Side-chain swaps in a nanobody designed against a bacterial cupin protein

The target is an (S)-ureidoglycine aminohydrolase cupin domain-containing protein from Pseudomonadaceae.

Target sequence, possibly one domain of the protein: MSIVRIPASAPLTFGEAITLGSSEQELVAQARIAAHLELPDARGSVGVWECSPGSFRRQVVQAEYSYIVSGAGCFTPDTGESVNFSAGDALYFPANSQGTWVIHQNLRKTYLILE

Starting nanobody, numbered sequentially along the chain: EVQLVESGGGLVQPGGSLRLSCAASGFTVSKRLMGWFRQAPGQEREFVAAIRSRSGDTDYSDSAEGRFTISRDNAKNTVYLQMNSLKPEDTGVYFCARIIGNYDYRLRSVWGQGTQVTVSS

Predicted structure:
Amino acid sequence: MSIVRIPASAPLTFGEAITLGSSEQELVAQARIAAHLELPDARGSVGVWECSPGSFRRQVVQAEYSYIVSGAGCFTPDTGESVNFSAGDALYFPANSQGTWVIHQNLRKTYLILE
Amino acid sequence: EVQLVESGGGLVQPGGSLRLSCAASGFTVSKRLMGWFRQAPGQEREFVAAIRSRSGDTDYSDSAEGRFTISRDNAKNTVYLQMNSLKPEDTGVYFCARIIGNYDYRLRSVWGQGTQVTVSS
């Protein structure tokens, strides 16, 4: 098994953007993925996620550890306290976390998603 | 070729039940994270239920918990969603998915064509 470098702070080639949230919103978040790698035996994935400002409900099925490379936002679980974050923060989402994201500034994060 | 085919949707009265099926080909459902999502007009697809590849453990949205059950039949390579105590707000197109990541990554997740569920007013 080889070590893989994910150049999270560098210019990256992203895939096609997808729209998150309702198209009826004033700001419609656009998200893209770069450097995506599936781990052996379907154990999870790593990569870089980037998202423009907007609000959307997040459906976090798998546990995730993420590090915020740049940008700022907030996650409000359906139950519990809101979590503000910005560059330099790490986030851990337990599996089946549900809530609302608000992206204030174009956000880039590197992630480890666990099956 | 990877394909997912949903069936079992229809018109049902409030309080009724439906069982959705998702026949998969081109991969083994027990080796992947599988799930059900639904979509009302003008809304993004929302998570309903998932079944994990390793443990077979299930996860549900708050709206589905206690009413819906995801299951699989590995011999038939098929995933099911049993929906009980249906409400008008459950109306929408239901999609089966091989889920990749925690975001709607249409380029990476594999989706079926969807099956319409309508709970009568």
């Amino acid at each position: 098994m080889s070590i893989v470098r994910i150049p999270a702070s560098a210019p990256l080639t992203f895939g096609e953007a997808i729209t998150l949230g309702s198209s009826e919103q004033e700001l419609v978040a656009q998200a893209r993925i770069a450097a995506h790698l599936e781990l052996p035996d379907a154990r999870g994935s790593v990569g870089v996620w980037e998202c423009s400002p907007g609000s959307f409900r997040r459906q976090v099925v798998q546990a995730e550890y993420s590090y915020i490379v740049s940008g700022a936002g907030c996650f409000t679980p359906d139950t519990g306290e809101s979590v503000n974050f910005s560059a330099g923060d790490a986030l851990y989402f337990p599996a089946n976390s549900q809530g609302t994201w608000v992206i204030h500034q174009n956000l880039r994060k590197t992630y480890l998603i666990l099956e | 070729e990877v394909q997912l085919v949903e069936s079992g949707g229809g018109l049902v009265q409030p309080g009724g039940s439906l069982r959705l099926s998702c026949a998969a080909s081109g991969f083994t459902v027990s080796k992947r994270l599988m799930g059900w999502f639904r979509q009302a007009p003008g809304q993004e697809r929302e998570f309903v239920a998932a079944i994990r590849s390793r443990s077979g453990d299930t996860d549900y949205s708050d709206s589905a918990e206690g009413r819906f059950t995801i299951s699989r039949d590995n011999a038939k390579n098929t995933v099911y969603l049993q929906m009980n105590s249906l409400k008008p707000e459950d109306t929408g197109v239901y999609f089966c998915a091989r889920i990749i990541g925690n975001y709607d990554y249409r380029l990476r997740s594999v989706w079926g064509q969807g099956t319409q569920v309508t709970v009568s007013s």

All structures and binding effects are computed rather than measured, and may be mistaken.

1. The variant combining p.Ala50Leu, p.Asp59Thr, p.Asn102Lys and p.Tyr103Glu probably binds less strongly than the starting nanobody, which remains the incumbent, or best design so far. In the binder's CDR3 loop, Asn102 originally hydrogen-bonds to target Glu64 and the backbone of target Val61 and Gln62. Binder Tyr103 rests against target Trp49 and Arg58 and hydrogen-bonds to target Glu64 and Lys109. The variant cannot be placed reliably. Two new charges may disrupt this network, although the CDR2 swaps at 50 and 59 could contribute.

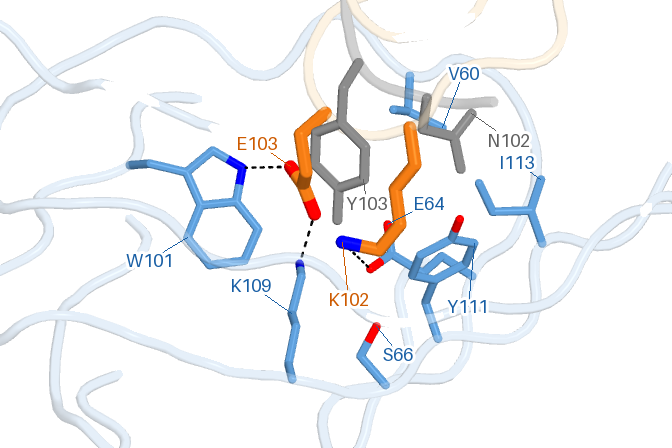
The swaps p.Asn102Lys and p.Tyr103Glu, with old side chains gray, new ones orange and target residues, including Val60, Glu64 and Lys109, blue. In every panel, a dashed line is a polar contact in that particular model; the text follows the consensus of the predictions, so the two can differ.

2. Relative to the incumbent, p.Leu33Val, p.Arg54His, p.Asn102Arg and p.Arg108Asn together are predicted to weaken the association. Beforehand, binder Leu33 lies against target Gln62, binder Arg108 lies against target His36, and binder Arg54 grazes target Glu115. No dependable structure emerges afterwards. Arginine may be too long for the space binder Asn102 occupies among target Val60, Gln62 and Ile113, but the four effects cannot be separated.

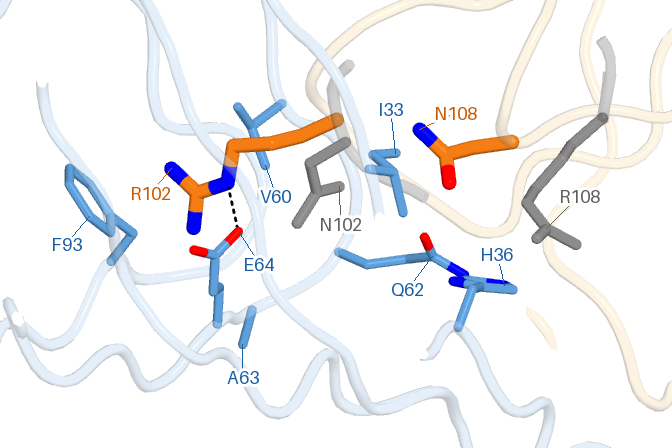
The swaps p.Asn102Arg and p.Arg108Asn, with target His36, Val60, Gln62 and Glu64.

3. Following p.Asn102Phe, predicted binding to the target is reduced. The variant's position on the target is uncertain, but this time the loss belongs to a single swap. Phenylalanine is bulkier than asparagine, and its ring cannot reproduce the hydrogen bonds to target Val61, Gln62 and Glu64. Crowding, unsatisfied polar groups or both could be responsible.

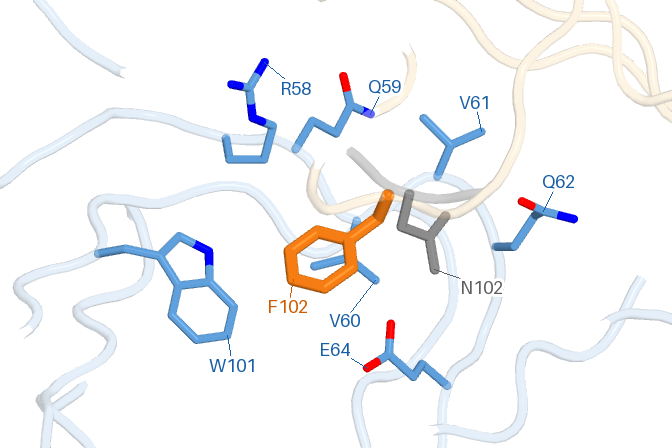
The swap p.Asn102Phe, with target Val60, Val61, Gln62 and Glu64.

4. Per the model, p.Leu33Gln probably impairs recognition of the target. Binder Leu33, in CDR1, presents a nonpolar surface to target Gln62, and no trustworthy arrangement is found for its replacement. Glutamine is more flexible and costs more to remove from water, so leucine may suit this spot even though its partner is polar.

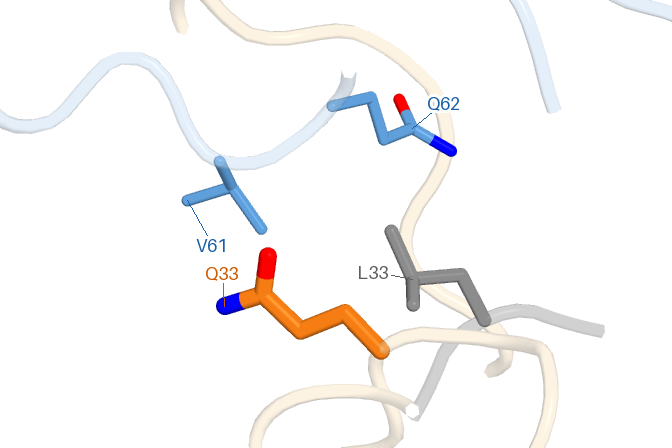
The swap p.Leu33Gln beside target Val61 and Gln62.

5. The p.Arg108Pro variant probably binds less strongly, according to the prediction. Binder Arg108 leans on target His36, whereas the contacts of proline cannot be established. Proline has little reach, lacks a backbone NH and restricts the chain, so it may both remove that contact and distort CDR3.

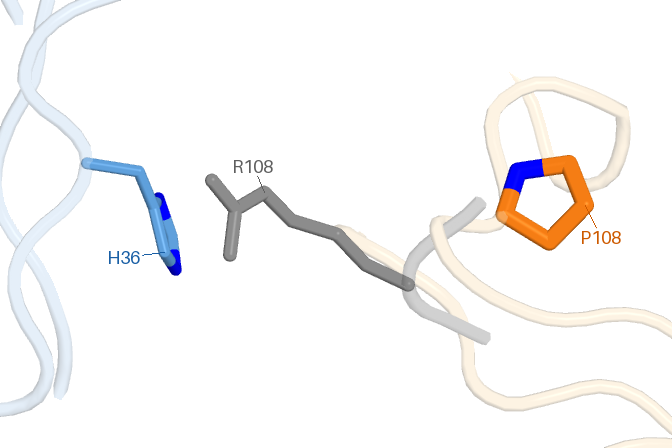
The swap p.Arg108Pro beside target His36.

6. Relative to the incumbent, p.Gly101Ala weakens the modelled association. Binder Gly101 only brushes target Gln62 and Ile113, and the variant has no well-defined placement, so the contacts explain little. There may be no room for a methyl group, or the loop may need backbone angles that glycine adopts most easily.

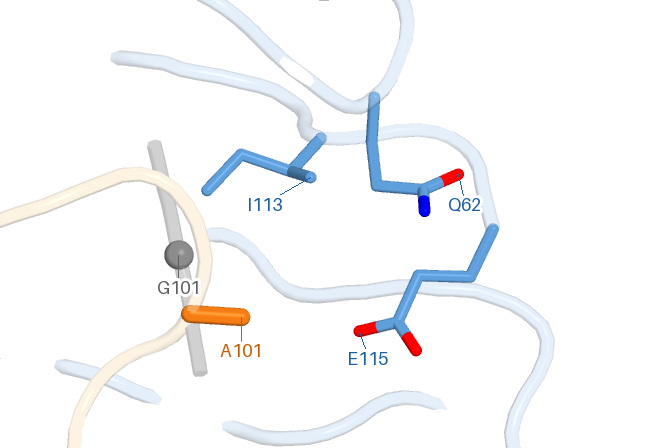
The swap p.Gly101Ala, with target Gln62, Ile113 and Glu115.

7. Following p.Arg52Trp, p.Asn102Gln, p.Tyr103His and p.Arg106Tyr, computed binding is reduced. In the incumbent, binder Arg52 hydrogen-bonds to the backbone of target Val61, and binder Arg106 just reaches target Ile18. The new contacts are unresolved. Glutamine and histidine can still form hydrogen bonds, but their different reach may misalign them with target Glu64 and its neighbours. Either of the other swaps could matter as much.

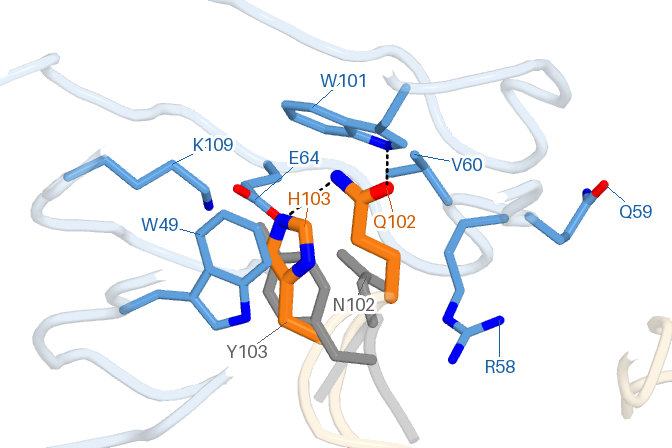
The swaps p.Asn102Gln and p.Tyr103His, with target Trp49, Val60, Glu64 and Lys109.

8. Per the model, the combination of p.Arg52Trp, p.Ser53Arg, p.Arg54His and p.Tyr105Met probably impairs recognition. Binder Ser53 originally hydrogen-bonds to target Glu115 through both backbone and side chain, while binder Tyr105 has no persistent partner. The variant yields no credible complex. Replacing three consecutive CDR2 residues may disturb the bonds to target Val61 and Glu115, though no individual swap can be blamed.

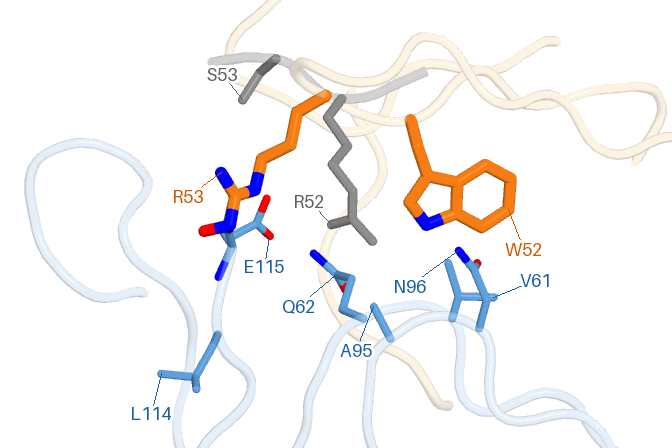
The swaps p.Arg52Trp and p.Ser53Arg, with target Val61, Gln62 and Glu115.

9. The variant carrying p.Ser53Asp, p.Asn102Gly, p.Tyr105Phe and p.Leu107Met is expected to bind about as strongly as the incumbent, which is retained. Binder Asp53 trades hydrogen bonds to target Glu115 for an encounter between negative charges, and binder Gly102 gives up the asparagine's network. Meanwhile, binder Phe105 meets target Gln59, binder Met107 meets target Ile18, and binder Glu44 gains contact with target Phe56 and Arg57. Other contacts disappear, including the salt bridge from binder Arg32 to target Glu38. Gains and losses plausibly cancel, and asparagine at 102 appears dispensable in this setting.

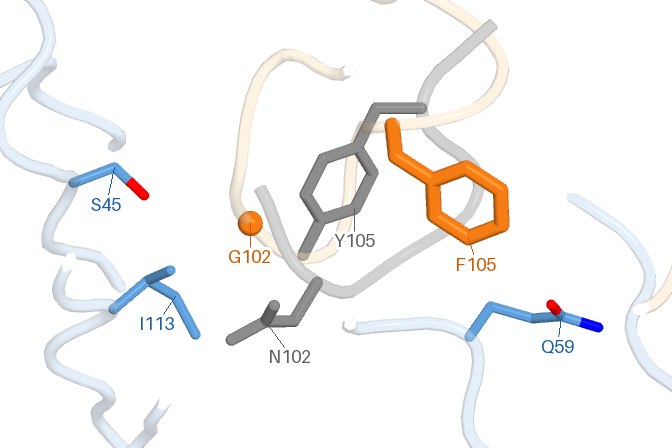
The swaps p.Asn102Gly and p.Tyr105Phe, with target Ser45, Gln59 and Ile113 and the old binder superimposed on the new pose.

10. Relative to the incumbent, p.Arg32Asn does not appreciably alter the predicted association and is not kept. The salt bridge from binder Arg32 to target Glu38 gives way to a faint contact with target Ala42. The ion pair may contribute little, as often happens when water competes for both charges.

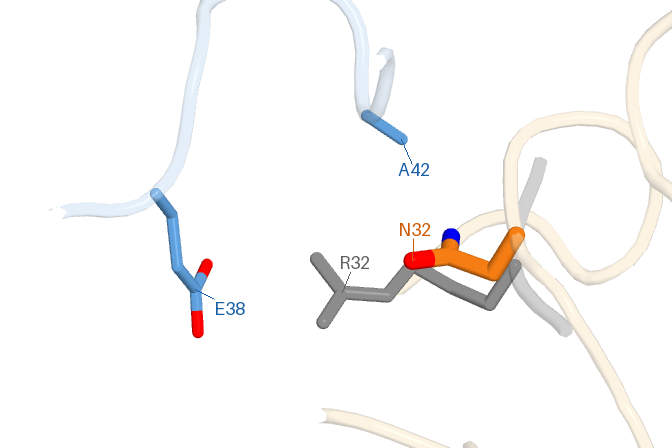
The swap p.Arg32Asn, with target Glu38 and Ala42.

11. Following p.Asn102Arg, p.Arg106His, p.Leu107Asp and p.Arg108Asp, modelled binding is reduced. Binder Leu107 and Arg108 originally touch target Glu16 and His36, respectively, and the variant cannot be located with confidence. An aspartate at 107 could be repelled by target Glu16. However, the variant also puts a long side chain at 102, so the cause remains open.

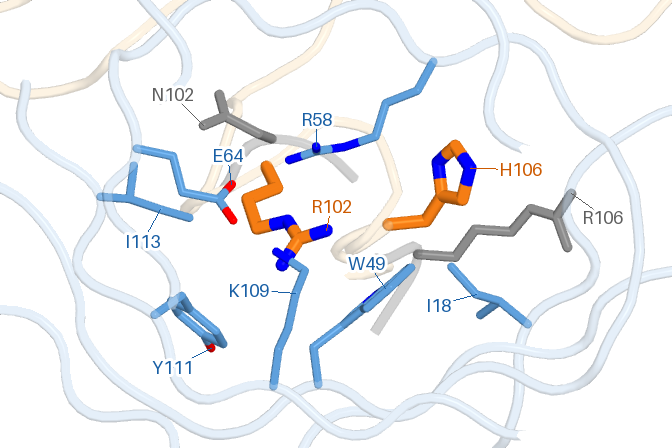
The swaps p.Asn102Arg and p.Arg106His, with target Ile18, Trp49, Arg58 and Glu64.

12. Per the model, p.Ser53Ala, p.Asn102Asp, p.Tyr105Leu and p.Leu107Glu together probably impair recognition. Alanine lacks the hydroxyl that binder Ser53 offers to target Glu115, and position 107 again receives an acid where leucine lay against target Glu16. Both are plausible costs, but the new geometry is too uncertain to apportion the loss among the swaps.

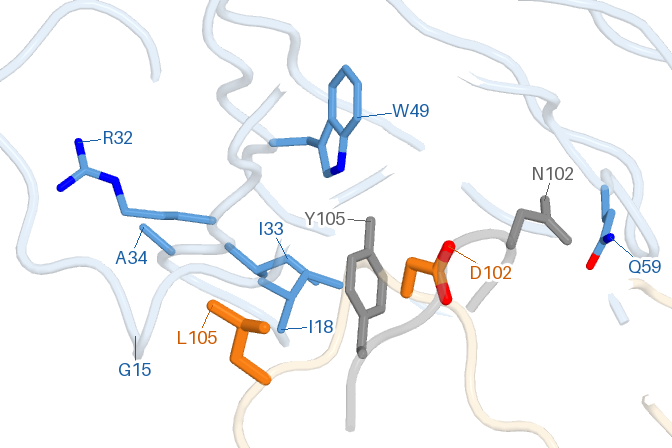
The swaps p.Asn102Asp and p.Tyr105Leu, with target Ile18, Ile33, Trp49 and Gln59 and the variant superimposed on the earlier pose.

13. The p.Arg54Asn variant is predicted to bind about as strongly, so the starting nanobody is still the incumbent. Binder Arg54 only skims target Glu115, and asparagine makes no lasting contact. Despite the opposite charges, so marginal an encounter seems to offer little.

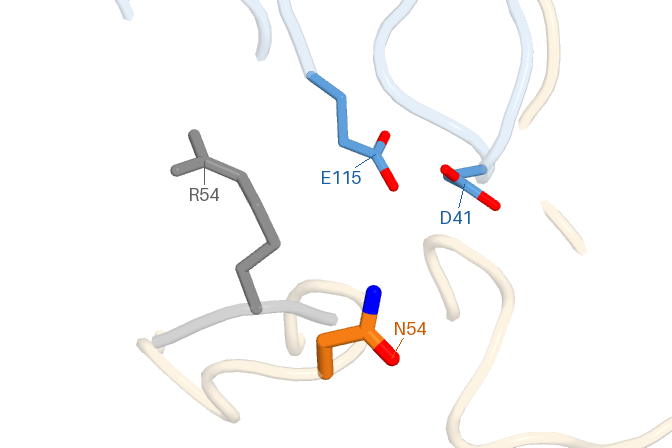
The swap p.Arg54Asn, with target Asp41 and Glu115.

14. Relative to the incumbent, p.Leu107Met strengthens the predicted association, and this variant becomes the incumbent. Whereas binder Leu107 rests on target Glu16, methionine settles against target Ile18, Ala31, Arg32 and Ile33. Its longer, unbranched side chain probably adapts better to this largely nonpolar patch. A preference for nonpolar contact would also fit variants 11 and 12, while in variant 9 the accompanying swaps may have masked the benefit.

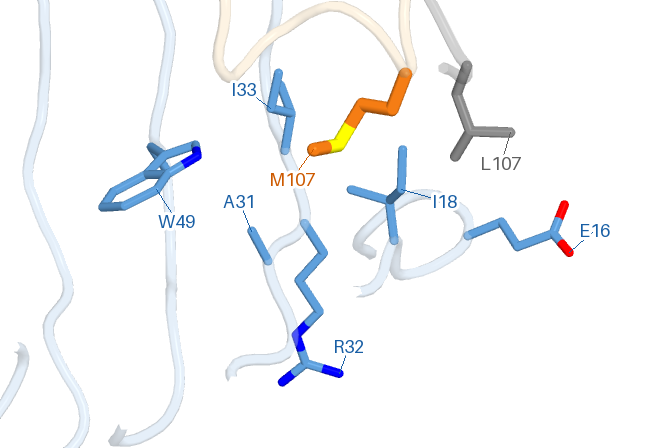
The swap p.Leu107Met, with target Glu16, Ile18, Ala31, Arg32 and Ile33 and the old binder superimposed on the new pose.

15. Following p.Tyr103Thr, computed binding is essentially unaltered, and the incumbent stands. In that design, binder Tyr103 only grazes target Arg58 and Gln59, in contrast to its extensive contacts in the starting nanobody. Threonine sits against target Trp49. With the ring already so lightly engaged, there is probably little to lose by removing it.

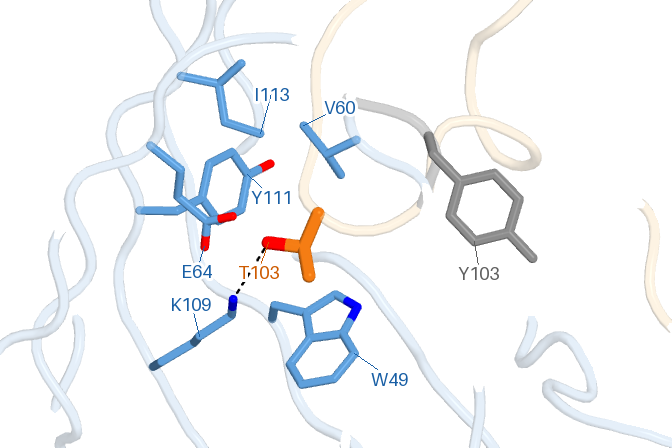
The swap p.Tyr103Thr, with target Trp49, Glu64, Lys109 and Tyr111 and the old binder superimposed on the new pose.

16. Per the model, p.Asp104Trp probably impairs recognition, and it is discarded. Binder Asp104 makes only a glancing contact with target Leu20, and no reliable complex is obtained with tryptophan. That contact hardly explains the result. The large indole may not fit, or the aspartate may help to shape the loop.

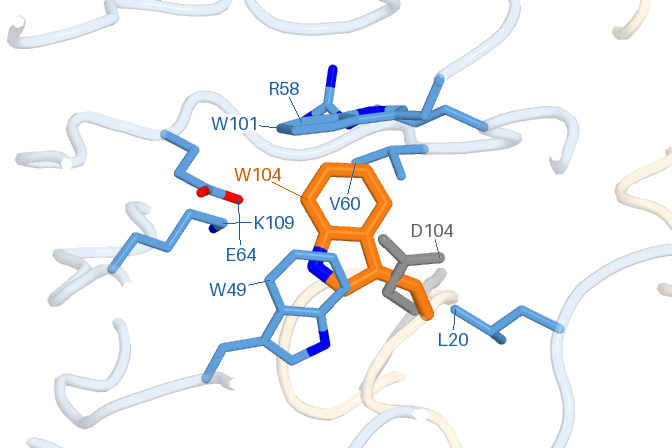
The swap p.Asp104Trp, with target Leu20, Trp49, Arg58 and Trp101.

17. The variant combining p.Ile100Thr, p.Asn102Asp, p.Tyr103Thr and p.Tyr105Met is predicted to bind more strongly, and all four swaps join Met107 in the incumbent. Binder Thr100, like the isoleucine before it, touches the target only lightly. Binder Asp102 leaves the asparagine's partners for target Ile33. Binder Thr103 lies against target Trp49, Lys109 and Tyr111 and hydrogen-bonds to target Glu64 and Lys109, while binder Met105 reaches target Val60 and Val61 from a previously unengaged position. The backbone of binder Gly101 gains a hydrogen bond to target Ser45, although binder Arg32 loses its salt bridge and binder Arg52 its hydrogen bond. CDR3 appears to reseat as a unit, so no swap earns the credit alone. Context evidently matters, since Asp102 also occurs in variant 12 and Thr103 is neutral by itself.

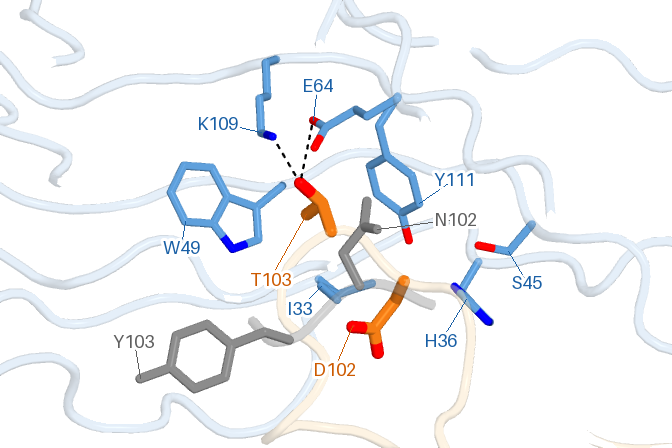
The swaps p.Tyr103Thr and p.Asn102Asp, with target Ile33, Trp49, Glu64, Lys109 and Tyr111 and the old binder superimposed on the new pose.

18. Relative to the incumbent, p.Ser109Tyr strengthens the modelled association and is carried forward. Binder Ser109 has no stable partner, and tyrosine merely brushes target Gln59 and Gln62. Elsewhere, the backbone of binder Thr100 gains a hydrogen bond to target Gln62, and binder Asp104 gains one to the backbone of target Val60. Binder Thr103 loses its bond to target Glu64 and its hold on target Lys109. The benefit may therefore be indirect, with the ring favouring a different seating of the loop.

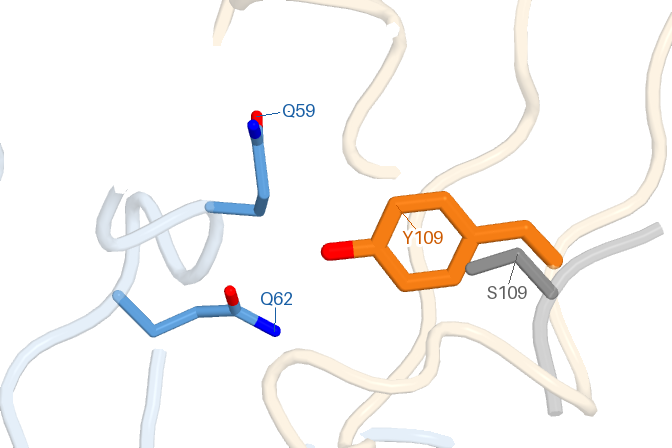
The swap p.Ser109Tyr beside target Gln59 and Gln62.

Variant 18 is the best design overall, carrying p.Ile100Thr, p.Asn102Asp, p.Tyr103Thr, p.Tyr105Met, p.Leu107Met and p.Ser109Tyr, all in CDR3. It is predicted to be far better than the starting nanobody, although its interface is modelled with only moderate confidence.

Final sequence: EVQLVESGGGLVQPGGSLRLSCAASGFTVSKRLMGWFRQAPGQEREFVAAIRSRSGDTDYSDSAEGRFTISRDNAKNTVYLQMNSLKPEDTGVYFCARITGDTDMRMRYVWGQGTQVTVSS

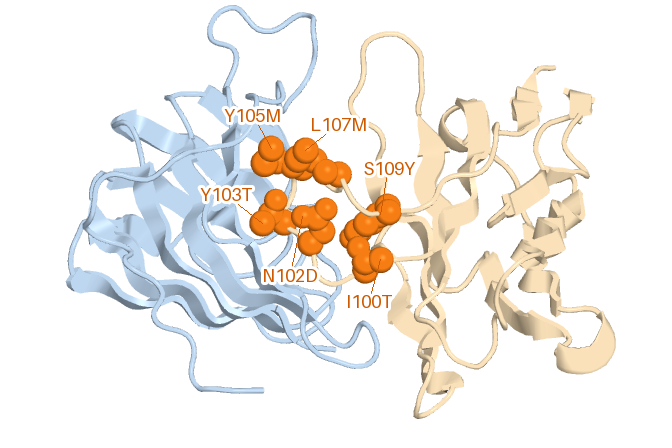
The whole final complex, with the target pale blue, the binder pale orange and the side chains that differ from the start as orange spheres.

Against this target, the predictions favour a CDR3 that combines flexible nonpolar side chains with compact polar ones. In the final complex, binder Met105 covers target Ile18, Ala31, Arg32 and Ile33, with binder Met107 also on target Ile18. Binder Thr103 fits against target Ile33, Trp49 and Tyr111. Binder Asp104 hydrogen-bonds to target Trp101 and the backbone of target Gln59 and Val60, and the binder backbone at 100 and 101 bonds to target Gln62 and Ser45. Only Met107 and Tyr109 show a benefit as single swaps, and the other four are supported as a group.

Around this core, the predictions favour keeping binder Leu33 against target Gln62, and binder Arg108 against target His36, where it now also pairs with target Glu38. Binder Ser53 retains its bonds to target Glu115, and the binder's framework adds untested contacts through residues such as Glu44, Arg45 and Phe47. Binder positions 32 and 54 each tolerate asparagine in the starting design. The predictions most directly disfavour glutamine at 33, alanine in place of glycine at 101, phenylalanine at 102, tryptophan at 104 and proline at 108. With less certainty, since they occur only in combinations, long polar side chains at 102 and acids at 107 are also disfavoured.